# Designing a minibinder for a MarR-type helix-turn-helix protein

A lone tyrosine, carried on a strand beside a largely hydrophobic helix, marks the site studied here. The target is an archaeal HTH MarR-type domain-containing protein, possibly just one domain of it, and the binder has 87 residues.

Target sequence: MLEAVIGILGRSVFPEDKLRDMVTKYKKNPEQYVRGYNLCDGEHAVIDIAKEIGVAGPTLSPILTDWKDRGIIYEVTKTGGKFYRKLYKLEEKHREQSNEDKVPKPTPTSESALAEQPEKTPSIDN

Starting binder: SNALLRFKFEFDKNNNVTKLDIKISKEAGISKKEVRRNAKEIYKIVKDYVKVPGTEIKITFAGVGEVLIITIDKNGKATAVVKPAGN

Predicted structure:
């Protein structure tokens, strides 16, 4: 019930085009952040959202803080941490609709993998 | 703290929300017409779903100086009032 009230006000204060712009502004991969926004359902921790959309947690955490400070998500108190909820769902448009006859993606996993093992050597011990 | 939309929740002993206080800044640009539209739509939601007597939803539209107040009475009846801010 209260989510519905907040959704009505959210659409009034932030019409869909404005909300989408705020979520995606200056992002190289705007649709991953639309997915990230929609995953703010009060049930996903920041780490889980980051993993789902393919960004590092330290990259996503300040973005969620900025969204909260702008009023486009709100904090939900739950056992075990800090969770966020969107005002309302944004339409997701192009994630996999353009696979009419084109080749399947051969290897979607490579860009972060090549930064490999900076974490493999954690010892700046000195 | 420049958010266009801010929320504050209060809860009873059973974790039911008893007060929802929402502030909408003047920078949100909400017109008086939009206040009345929001009042209608929110009232429809609240009257159909809210069963907890004494629940209050207060929405301050700073840009037009108006407050929407929705309350649930002892009989579970919802009322919605739009009035000037500052009483």
């Amino acid at each position: 019930m209260l989510e519905a009230v907040i959704g009505i006000l959210g659409r009034s204060v932030f019409p869909e085009d404005k909300l989408r712009d705020m979520v995606t502004k200056y992002k190289k991969n705007p649709e991953q952040y639309v997915r990230g926004y929609n995953l703010c359902d009060g049930e996903h921790a920041v780490i889980d959202i980051a993993k789902e959309i393919g960004v590092a947690g330290p990259t996503l955490s300040p973005i969620l803080t900025d969204w909260k400070d702008r009023g486009i998500i709100y904090e939900v108190t739950k056992t075990g941490g800090k969770f966020y909820r969107k005002l309302y769902k944004l339409e997701e448009k192009h994630r996999e609709q353009s696979n009419e006859d084109k080749v399947p993606k051969p290897t979607p996993t490579s860009e972060s993998a090549l930064a490999e093992q900076p974490e493999k050597t954690p010892s700046i011990d000195n | 703290s420049n958010a266009l939309l801010r929320f504050k929740f209060e809860f009873d002993k059973n974790n039911n929300v008893t007060k929802l206080d929402i502030k909408i800044s003047k920078e949100a640009g909400i017109s008086k017409k939009e206040v009345r539209r929001n009042a209608k739509e929110i009232y429809k939601i609240v009257k159909d779903y809210v069963k907890v007597p004494g629940t209050e939803i207060k929405i301050t539209f700073a840009g037009v100086g108006e407050v929407l107040i929705i309350t649930i009475d002892k009989n579970g009846k919802a009322t919605a009032v739009v009035k000037p801010a500052g009483n």

All structures are computer models, and effects on binding are predicted from their interfaces rather than measured. Each round changes the binder and compares it with the template, the best design so far.

## Round 1

What happens when Phe9 goes to Ser on the binder's first strand and Phe61 to Leu on its third?

Result: The pair is predicted to impair binding severely. Phe9 lies against target Leu2, Ile6 and Tyr74, whereas serine only grazes Leu2. Leu61 loses the contact Phe61 makes with target Leu9. Less hydrophobic surface is probably buried, though neither change is tested alone. The starting design remains the template.

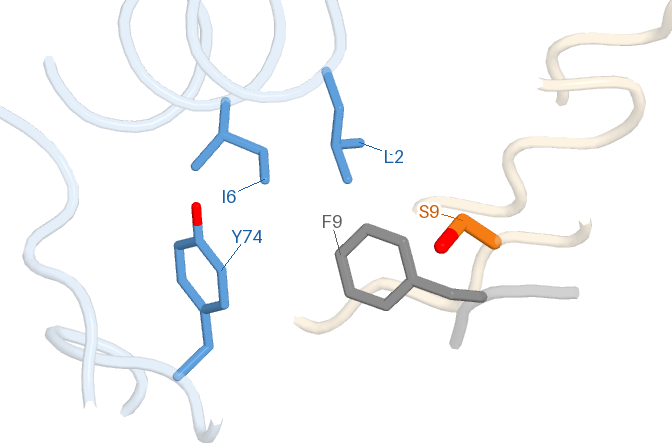
Phe9 to Ser near target Leu2, Ile6 and Tyr74, with the old side chain gray, the new one orange and target residues blue. The close-ups each come from a single predicted structure, whose polar contacts are dashed; only those that persist from model to model count as bonds in the text.

## Round 2

How does Asn38 to Leu, in the binder's first helix, fare?

Result: Leucine is predicted to improve binding and joins the template. Asn38 touches target Leu9 and hydrogen-bonds to Ser12. Leucine gives up that bond and rests against both residues. A nonpolar side chain of moderate size seems a better neighbour for Leu9, even though binder Phe61 loses touch with it.

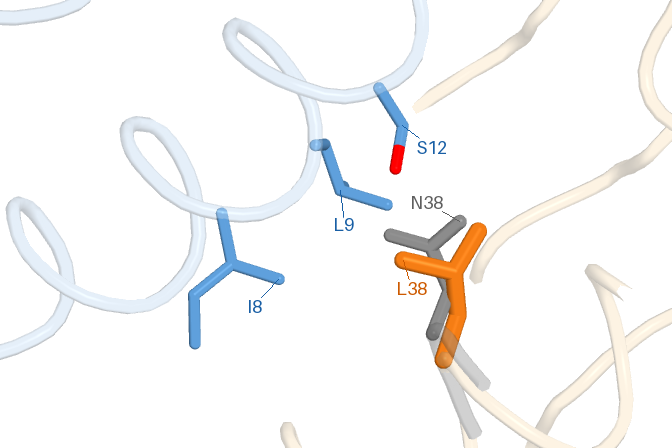
Asn38 to Leu beside target Ile8, Leu9 and Ser12.

## Round 3

What does Glu34 to Gln do in the same helix?

Result: Predicted binding is essentially unchanged, so the template keeps Glu34. Glutamate only brushes target Ser12, and glutamine has no lasting contact. The charge appears to matter little at this edge of the interface.

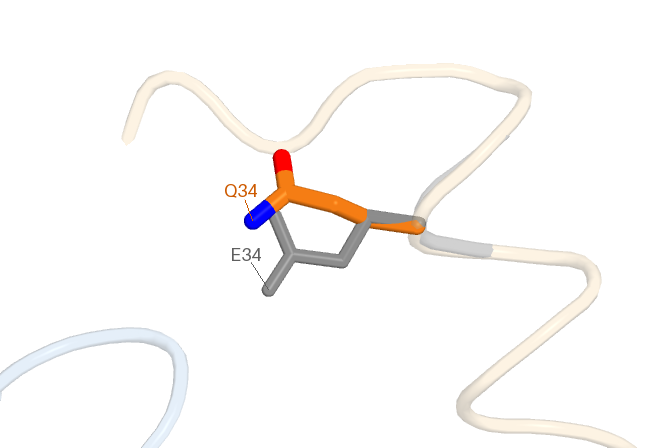
Glu34 to Gln, with the old binder laid onto the new pose and no target residue near enough to draw.

## Round 4

What follows from Ile59 to Val on the third strand?

Result: The model shows no real difference in binding, and Ile59 stays. Both side chains reach target Leu9. Binder Phe61 also regains contact with Leu9, perhaps making up for the missing carbon.

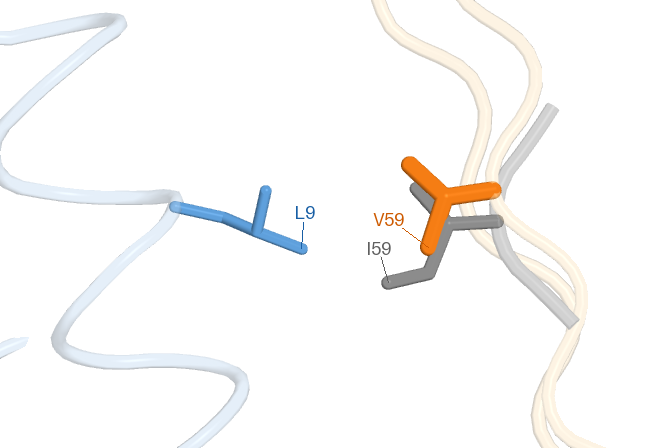
Ile59 to Val next to target Leu9.

## Round 5

How does the helix respond to Leu38 to Trp?

Result: This change is predicted to impair binding sharply and is dropped. Like leucine, tryptophan touches target Leu9 and Ser12, and it adds a hydrogen bond to Ser12, while binder Ile30 loses contact with that serine. The contacts hardly explain so large a loss, but the ring may be too bulky to sit comfortably against the target helix.

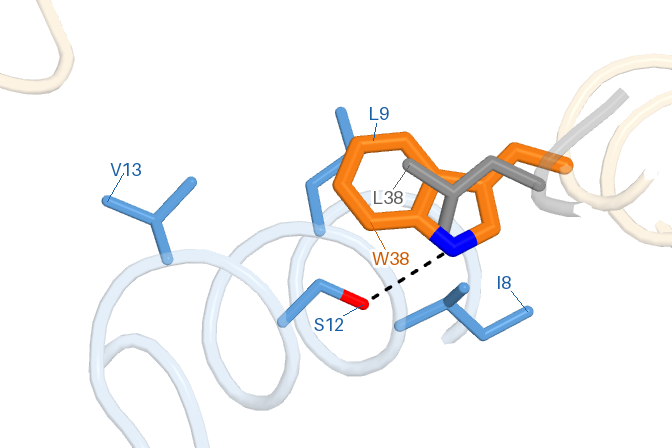
Leu38 to Trp among target Ile8, Leu9, Ser12 and Val13.

## Round 6

What comes of Leu20 to Trp on the second strand, together with Arg37 to Leu in the helix?

Result: Binding is predicted to stay about level, and neither change is kept. Leu20 meets target Leu2 and Ile6, while tryptophan meets Leu2 and Val5. Arg37 skims target Ser12, and Leu37 has no steady partner. Binder Phe9 gains contact with target Leu2 as binder Val17 and Ile57 lose it, which suggests packing is merely redistributed.

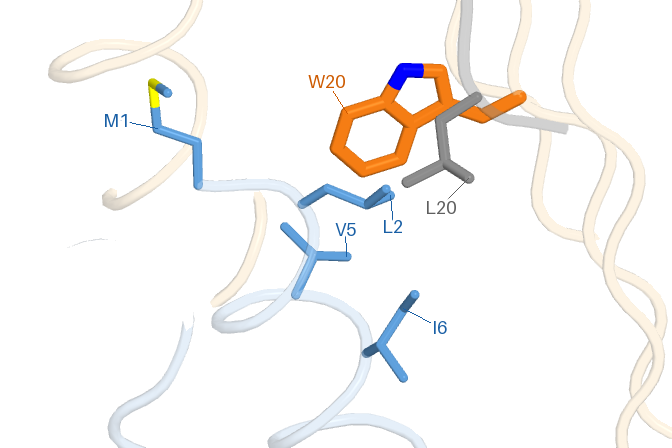
Leu20 to Trp near target Met1, Leu2, Val5 and Ile6.

## Round 7

What is the effect of Phe7 to Gly with Phe9 to Tyr, both on the first strand?

Result: Together they are predicted to impair binding greatly, so both phenylalanines stay. Phe7 covers target Ile6, Tyr74 and Leu87, and glycine reaches none of them. Tyr9 keeps the contact with target Tyr74 but trades Ile6 for Val76. The lost ring is a plausible cause, and glycine also tends to destabilize strands, but the tyrosine's share cannot be separated.

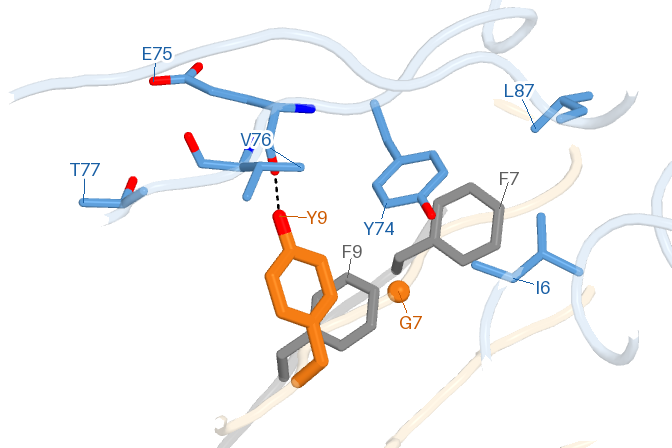
Phe7 to Gly and Phe9 to Tyr, with target Ile6, Tyr74, Glu75, Val76, Thr77 and Leu87.

## Round 8

Where does Ile45 to Leu, further along the helix, lead?

Result: It leaves predicted binding much as it is, and the template retains Ile45. Isoleucine touches target Ala4 and Ile8, whereas leucine touches Ala4 and Val5. One hydrophobic neighbour replaces another, apparently an even exchange.

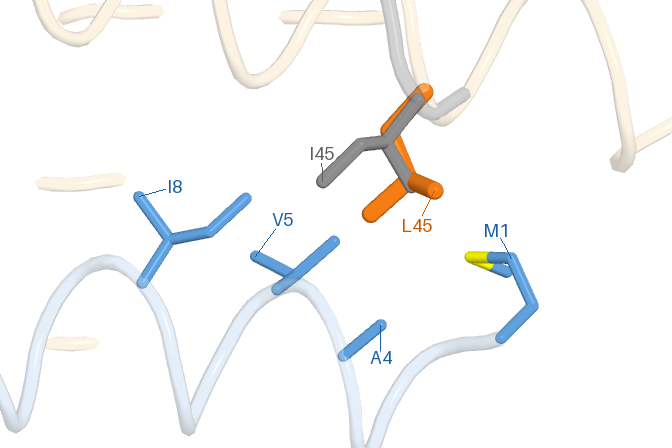
Ile45 to Leu facing target Met1, Ala4, Val5 and Ile8.

## Round 9

What does Asp21 to Thr on the second strand bring?

Result: Threonine is predicted to improve binding and is carried forward. Neither residue holds a contact with the target, so the interface offers no direct explanation. Threonine generally suits strands better than aspartate and might steady the binder's sheet.

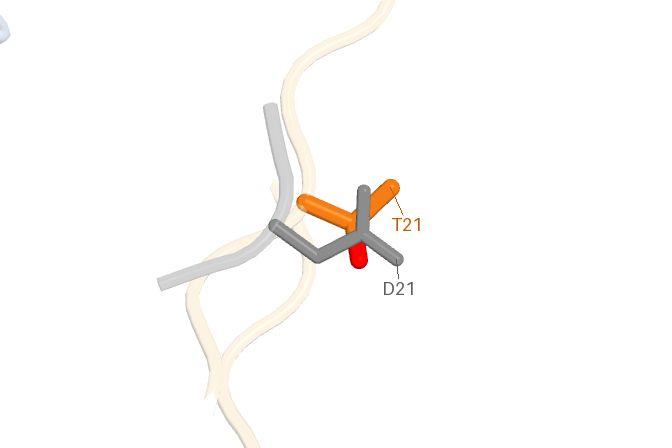
Asp21 to Thr, with no target residue close enough to be shown.

## Round 10

How do Leu38 to Tyr and Ile45 to Val act together in the helix?

Result: The combination is predicted to impair binding heavily and is set aside. Tyr38 keeps leucine's contacts with target Leu9 and Ser12 and hydrogen-bonds to Ser12, while binder Glu34 loses its bond to that serine. Val45 still reaches target Ile8 but no longer Ala4. The echo of round 5 suggests that large rings fit poorly at position 38, although the valine may contribute.

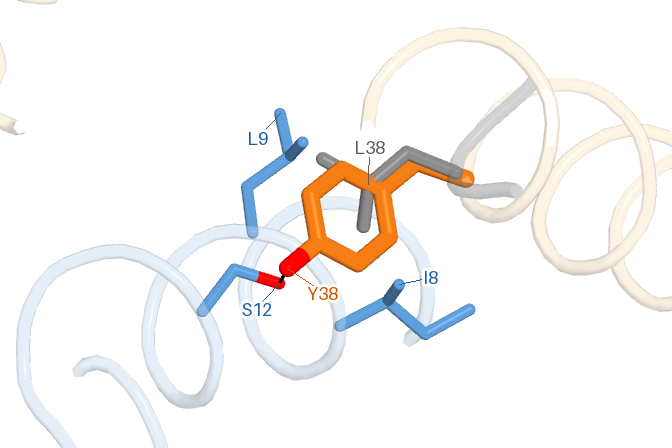
Leu38 to Tyr beside target Ile8, Leu9 and Ser12.

## Round 11

What happens with Leu5 to Ile and Phe11 to Tyr on the first strand?

Result: These changes are predicted to improve binding, and both enter the template. Leu5 contacts target Phe14 and Leu87, while isoleucine contacts Val13, Phe14 and Gly71. Phe11 has no steady partner, but tyrosine leans on target Thr77 and hydrogen-bonds to it. Better hydrophobic fit, the new polar contact or both could be responsible.

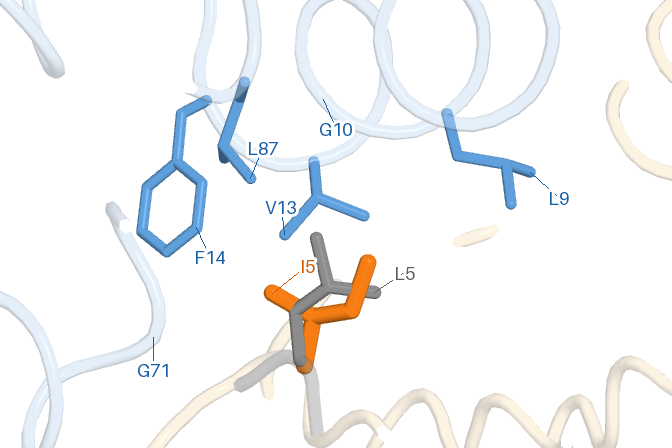
Leu5 to Ile amid target Leu9, Gly10, Val13, Phe14, Gly71 and Leu87.

## Round 12

What about Ile5 to Ser on that strand, with Val46 to Trp in the helix?

Result: The pair is predicted to impair binding by a wide margin and is discarded. Serine replaces isoleucine's packing on target Val13, Phe14 and Gly71 with a hydrogen bond to the Gly71 backbone. Trp46 extends valine's contact with target Met1 to Leu2 and Val5, while binder Ala28, Ile30 and Ile42 each lose a contact with the target helix. Lost hydrophobic cover, crowding by tryptophan or both may be to blame.

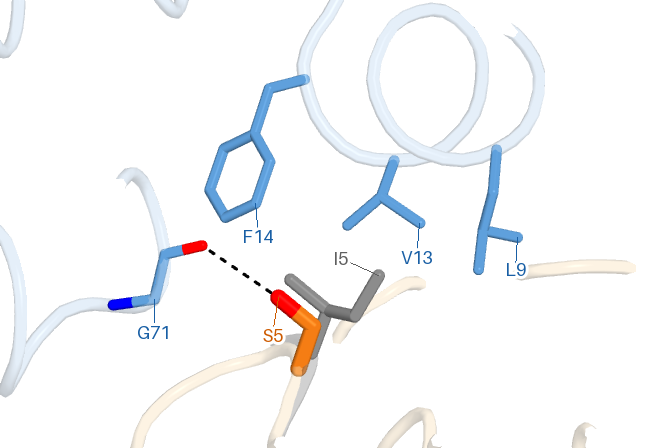
Ile5 to Ser near target Leu9, Val13, Phe14 and Gly71.

## Round 13

How does Ile42 to Val in the helix turn out?

Result: Little shifts in predicted binding, and Ile42 remains. Isoleucine spans target Val5, Ile8 and Leu9, while valine reaches only Val5. The contacts do not explain why this costs so little.

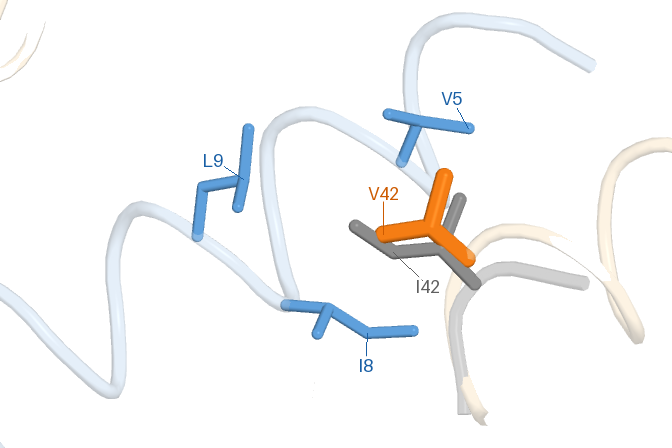
Ile42 to Val opposite target Val5, Ile8 and Leu9.

## Round 14

What does Phe9 to Trp do on the first strand?

Result: The two are predicted to bind about equally, so Phe9 stays. In this template phenylalanine touches only target Tyr74. Tryptophan adds Leu2 and Ile6, but binder Tyr11 stops packing against target Thr77. There seems to be room for a larger ring, without net benefit.

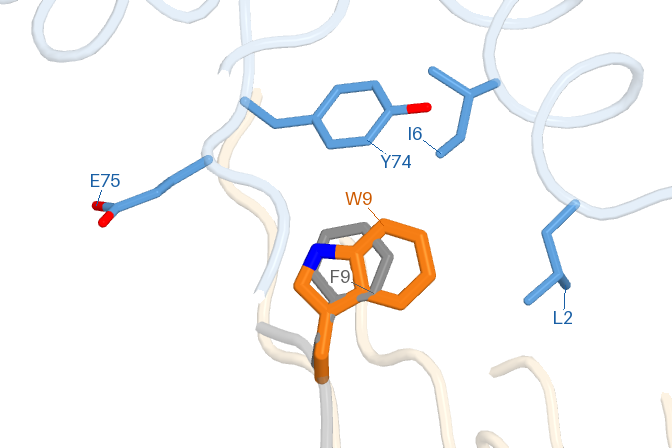
Phe9 to Trp with target Leu2, Ile6, Tyr74 and Glu75.

## Round 15

What follows from Leu4 to Ile in the binder's opening loop?

Result: Isoleucine is predicted to impair binding, and the template keeps Leu4. Leucine touches target Val13 and Phe14, but isoleucine only Phe14. Binder Ile30 and Ile72 also lose contact with target Ser12 and Met1, respectively. Branching closer to the backbone may keep the side chain from covering both of leucine's partners.

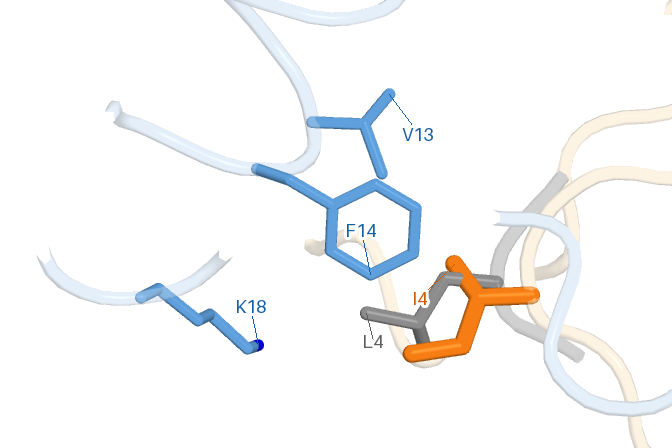
Leu4 to Ile near target Val13, Phe14 and Lys18.

## Round 16

How does Ile24 to Val on the second strand fare?

Result: No clear change in binding is predicted, and Ile24 is retained. The contact moves from target Val13 to Leu9. Binder Ile5 also gains Leu9, while binder Ile42 loses it and binder Ala28 loses Val13. The hydrophobic cluster seems able to rearrange around the smaller residue.

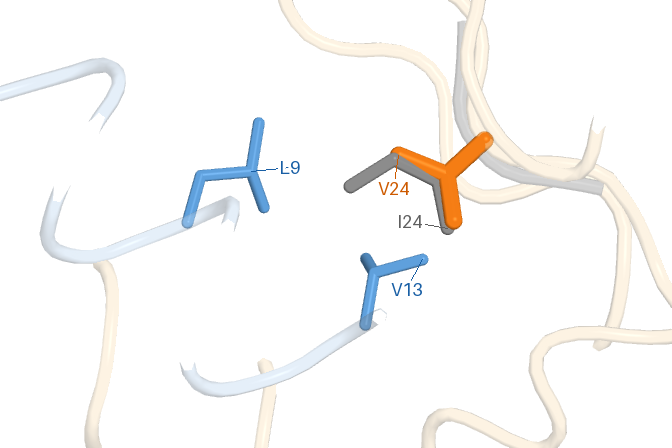
Ile24 to Val beside target Leu9 and Val13.

## Round 17

What comes of Tyr49 to His in the loop after the helix?

Result: Predicted binding holds roughly steady, so Tyr49 stays. Either ring rests on target Met1, suggesting that this contact tolerates some variation in size and polarity.

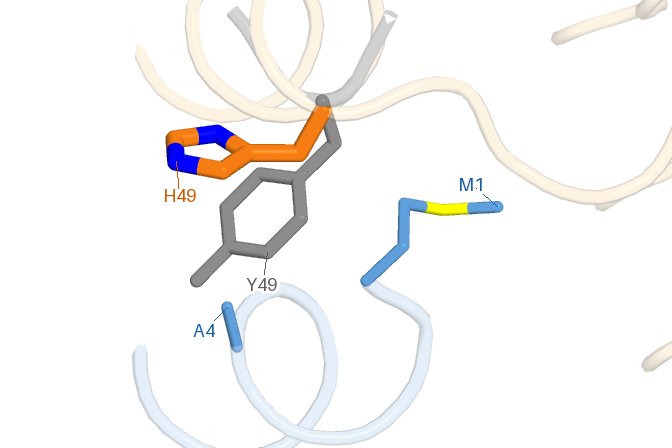
Tyr49 to His near target Met1 and Ala4.

## Round 18

What is the effect of Phe9 to Lys on the first strand?

Result: Lysine is predicted to impair binding drastically and is not adopted. It loses phenylalanine's contact with target Tyr74 and finds no replacement. Binder Ala3, Ile5 and Tyr11 also stop packing against target Arg70, Gly71 and Thr77, respectively. As tryptophan is tolerated here, a flexible, charged chain probably cannot replace a ring on this hydrophobic patch.

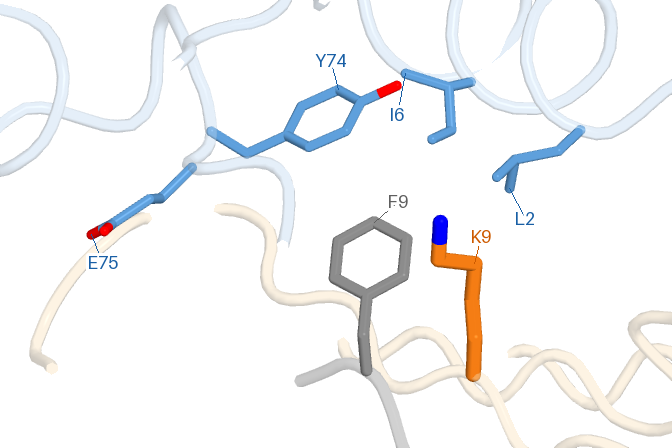
Phe9 to Lys with target Leu2, Ile6, Tyr74 and Glu75.

## Round 19

What does Asn15 to Ser do in the loop after the first strand?

Result: The change is predicted to be neutral for binding and is not kept. Neither small polar residue makes a lasting target contact, which probably explains the indifference.

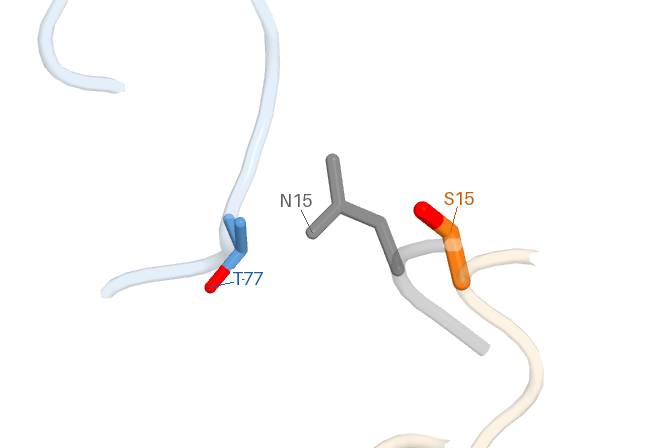
Asn15 to Ser near target Thr77.

## What this target wants

The best design is the template from round 11, carrying Leu5 to Ile, Phe11 to Tyr, Asp21 to Thr and Asn38 to Leu. It is predicted to bind far better than the start, with a confidently modelled interface.

Final binder: SNALIRFKFEYDKNNNVTKLTIKISKEAGISKKEVRRLAKEIYKIVKDYVKVPGTEIKITFAGVGEVLIITIDKNGKATAVVKPAGN

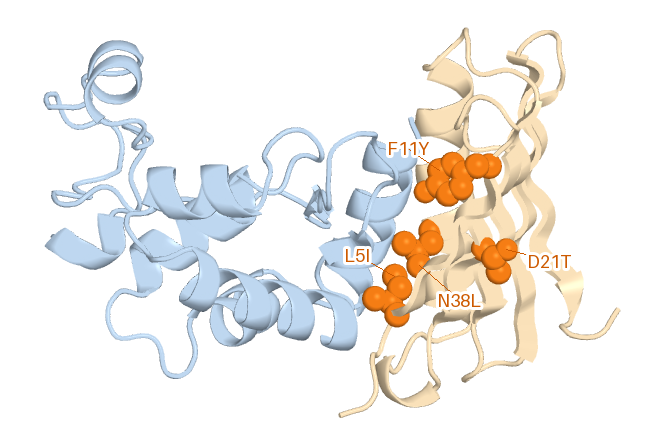
The final complex, with the target pale blue, the binder pale orange and the side chains that differ from the start as orange spheres.

The predictions favor aromatic rings on the binder's first strand facing target Tyr74. Phe or Trp serves at position 9, and Phe7 also covers target Ile6 and Leu87. Nearby, binder Leu4 and Ile5 cover target Val13 and Phe14, and binder Tyr11 bonds to target Thr77, although Ile5 and Tyr11 are supported only as a pair.

Against the target helix bearing Val5, Ile8, Leu9 and Ser12, the models favor medium-sized aliphatic side chains, especially leucine at binder position 38. Binder positions 24, 42, 45 and 59 accept similar aliphatic substitutes. Away from the target, threonine is preferred to aspartate at binder position 21.

The predictions argue against Lys at binder position 9, Ile at 4 and Trp at 38. From paired changes, they also caution against Tyr at 38 and against Ser or Gly in the first strand's hydrophobic positions. On this largely nonpolar site, they give no reason to trade well-fitting hydrophobic packing for a hydrogen bond.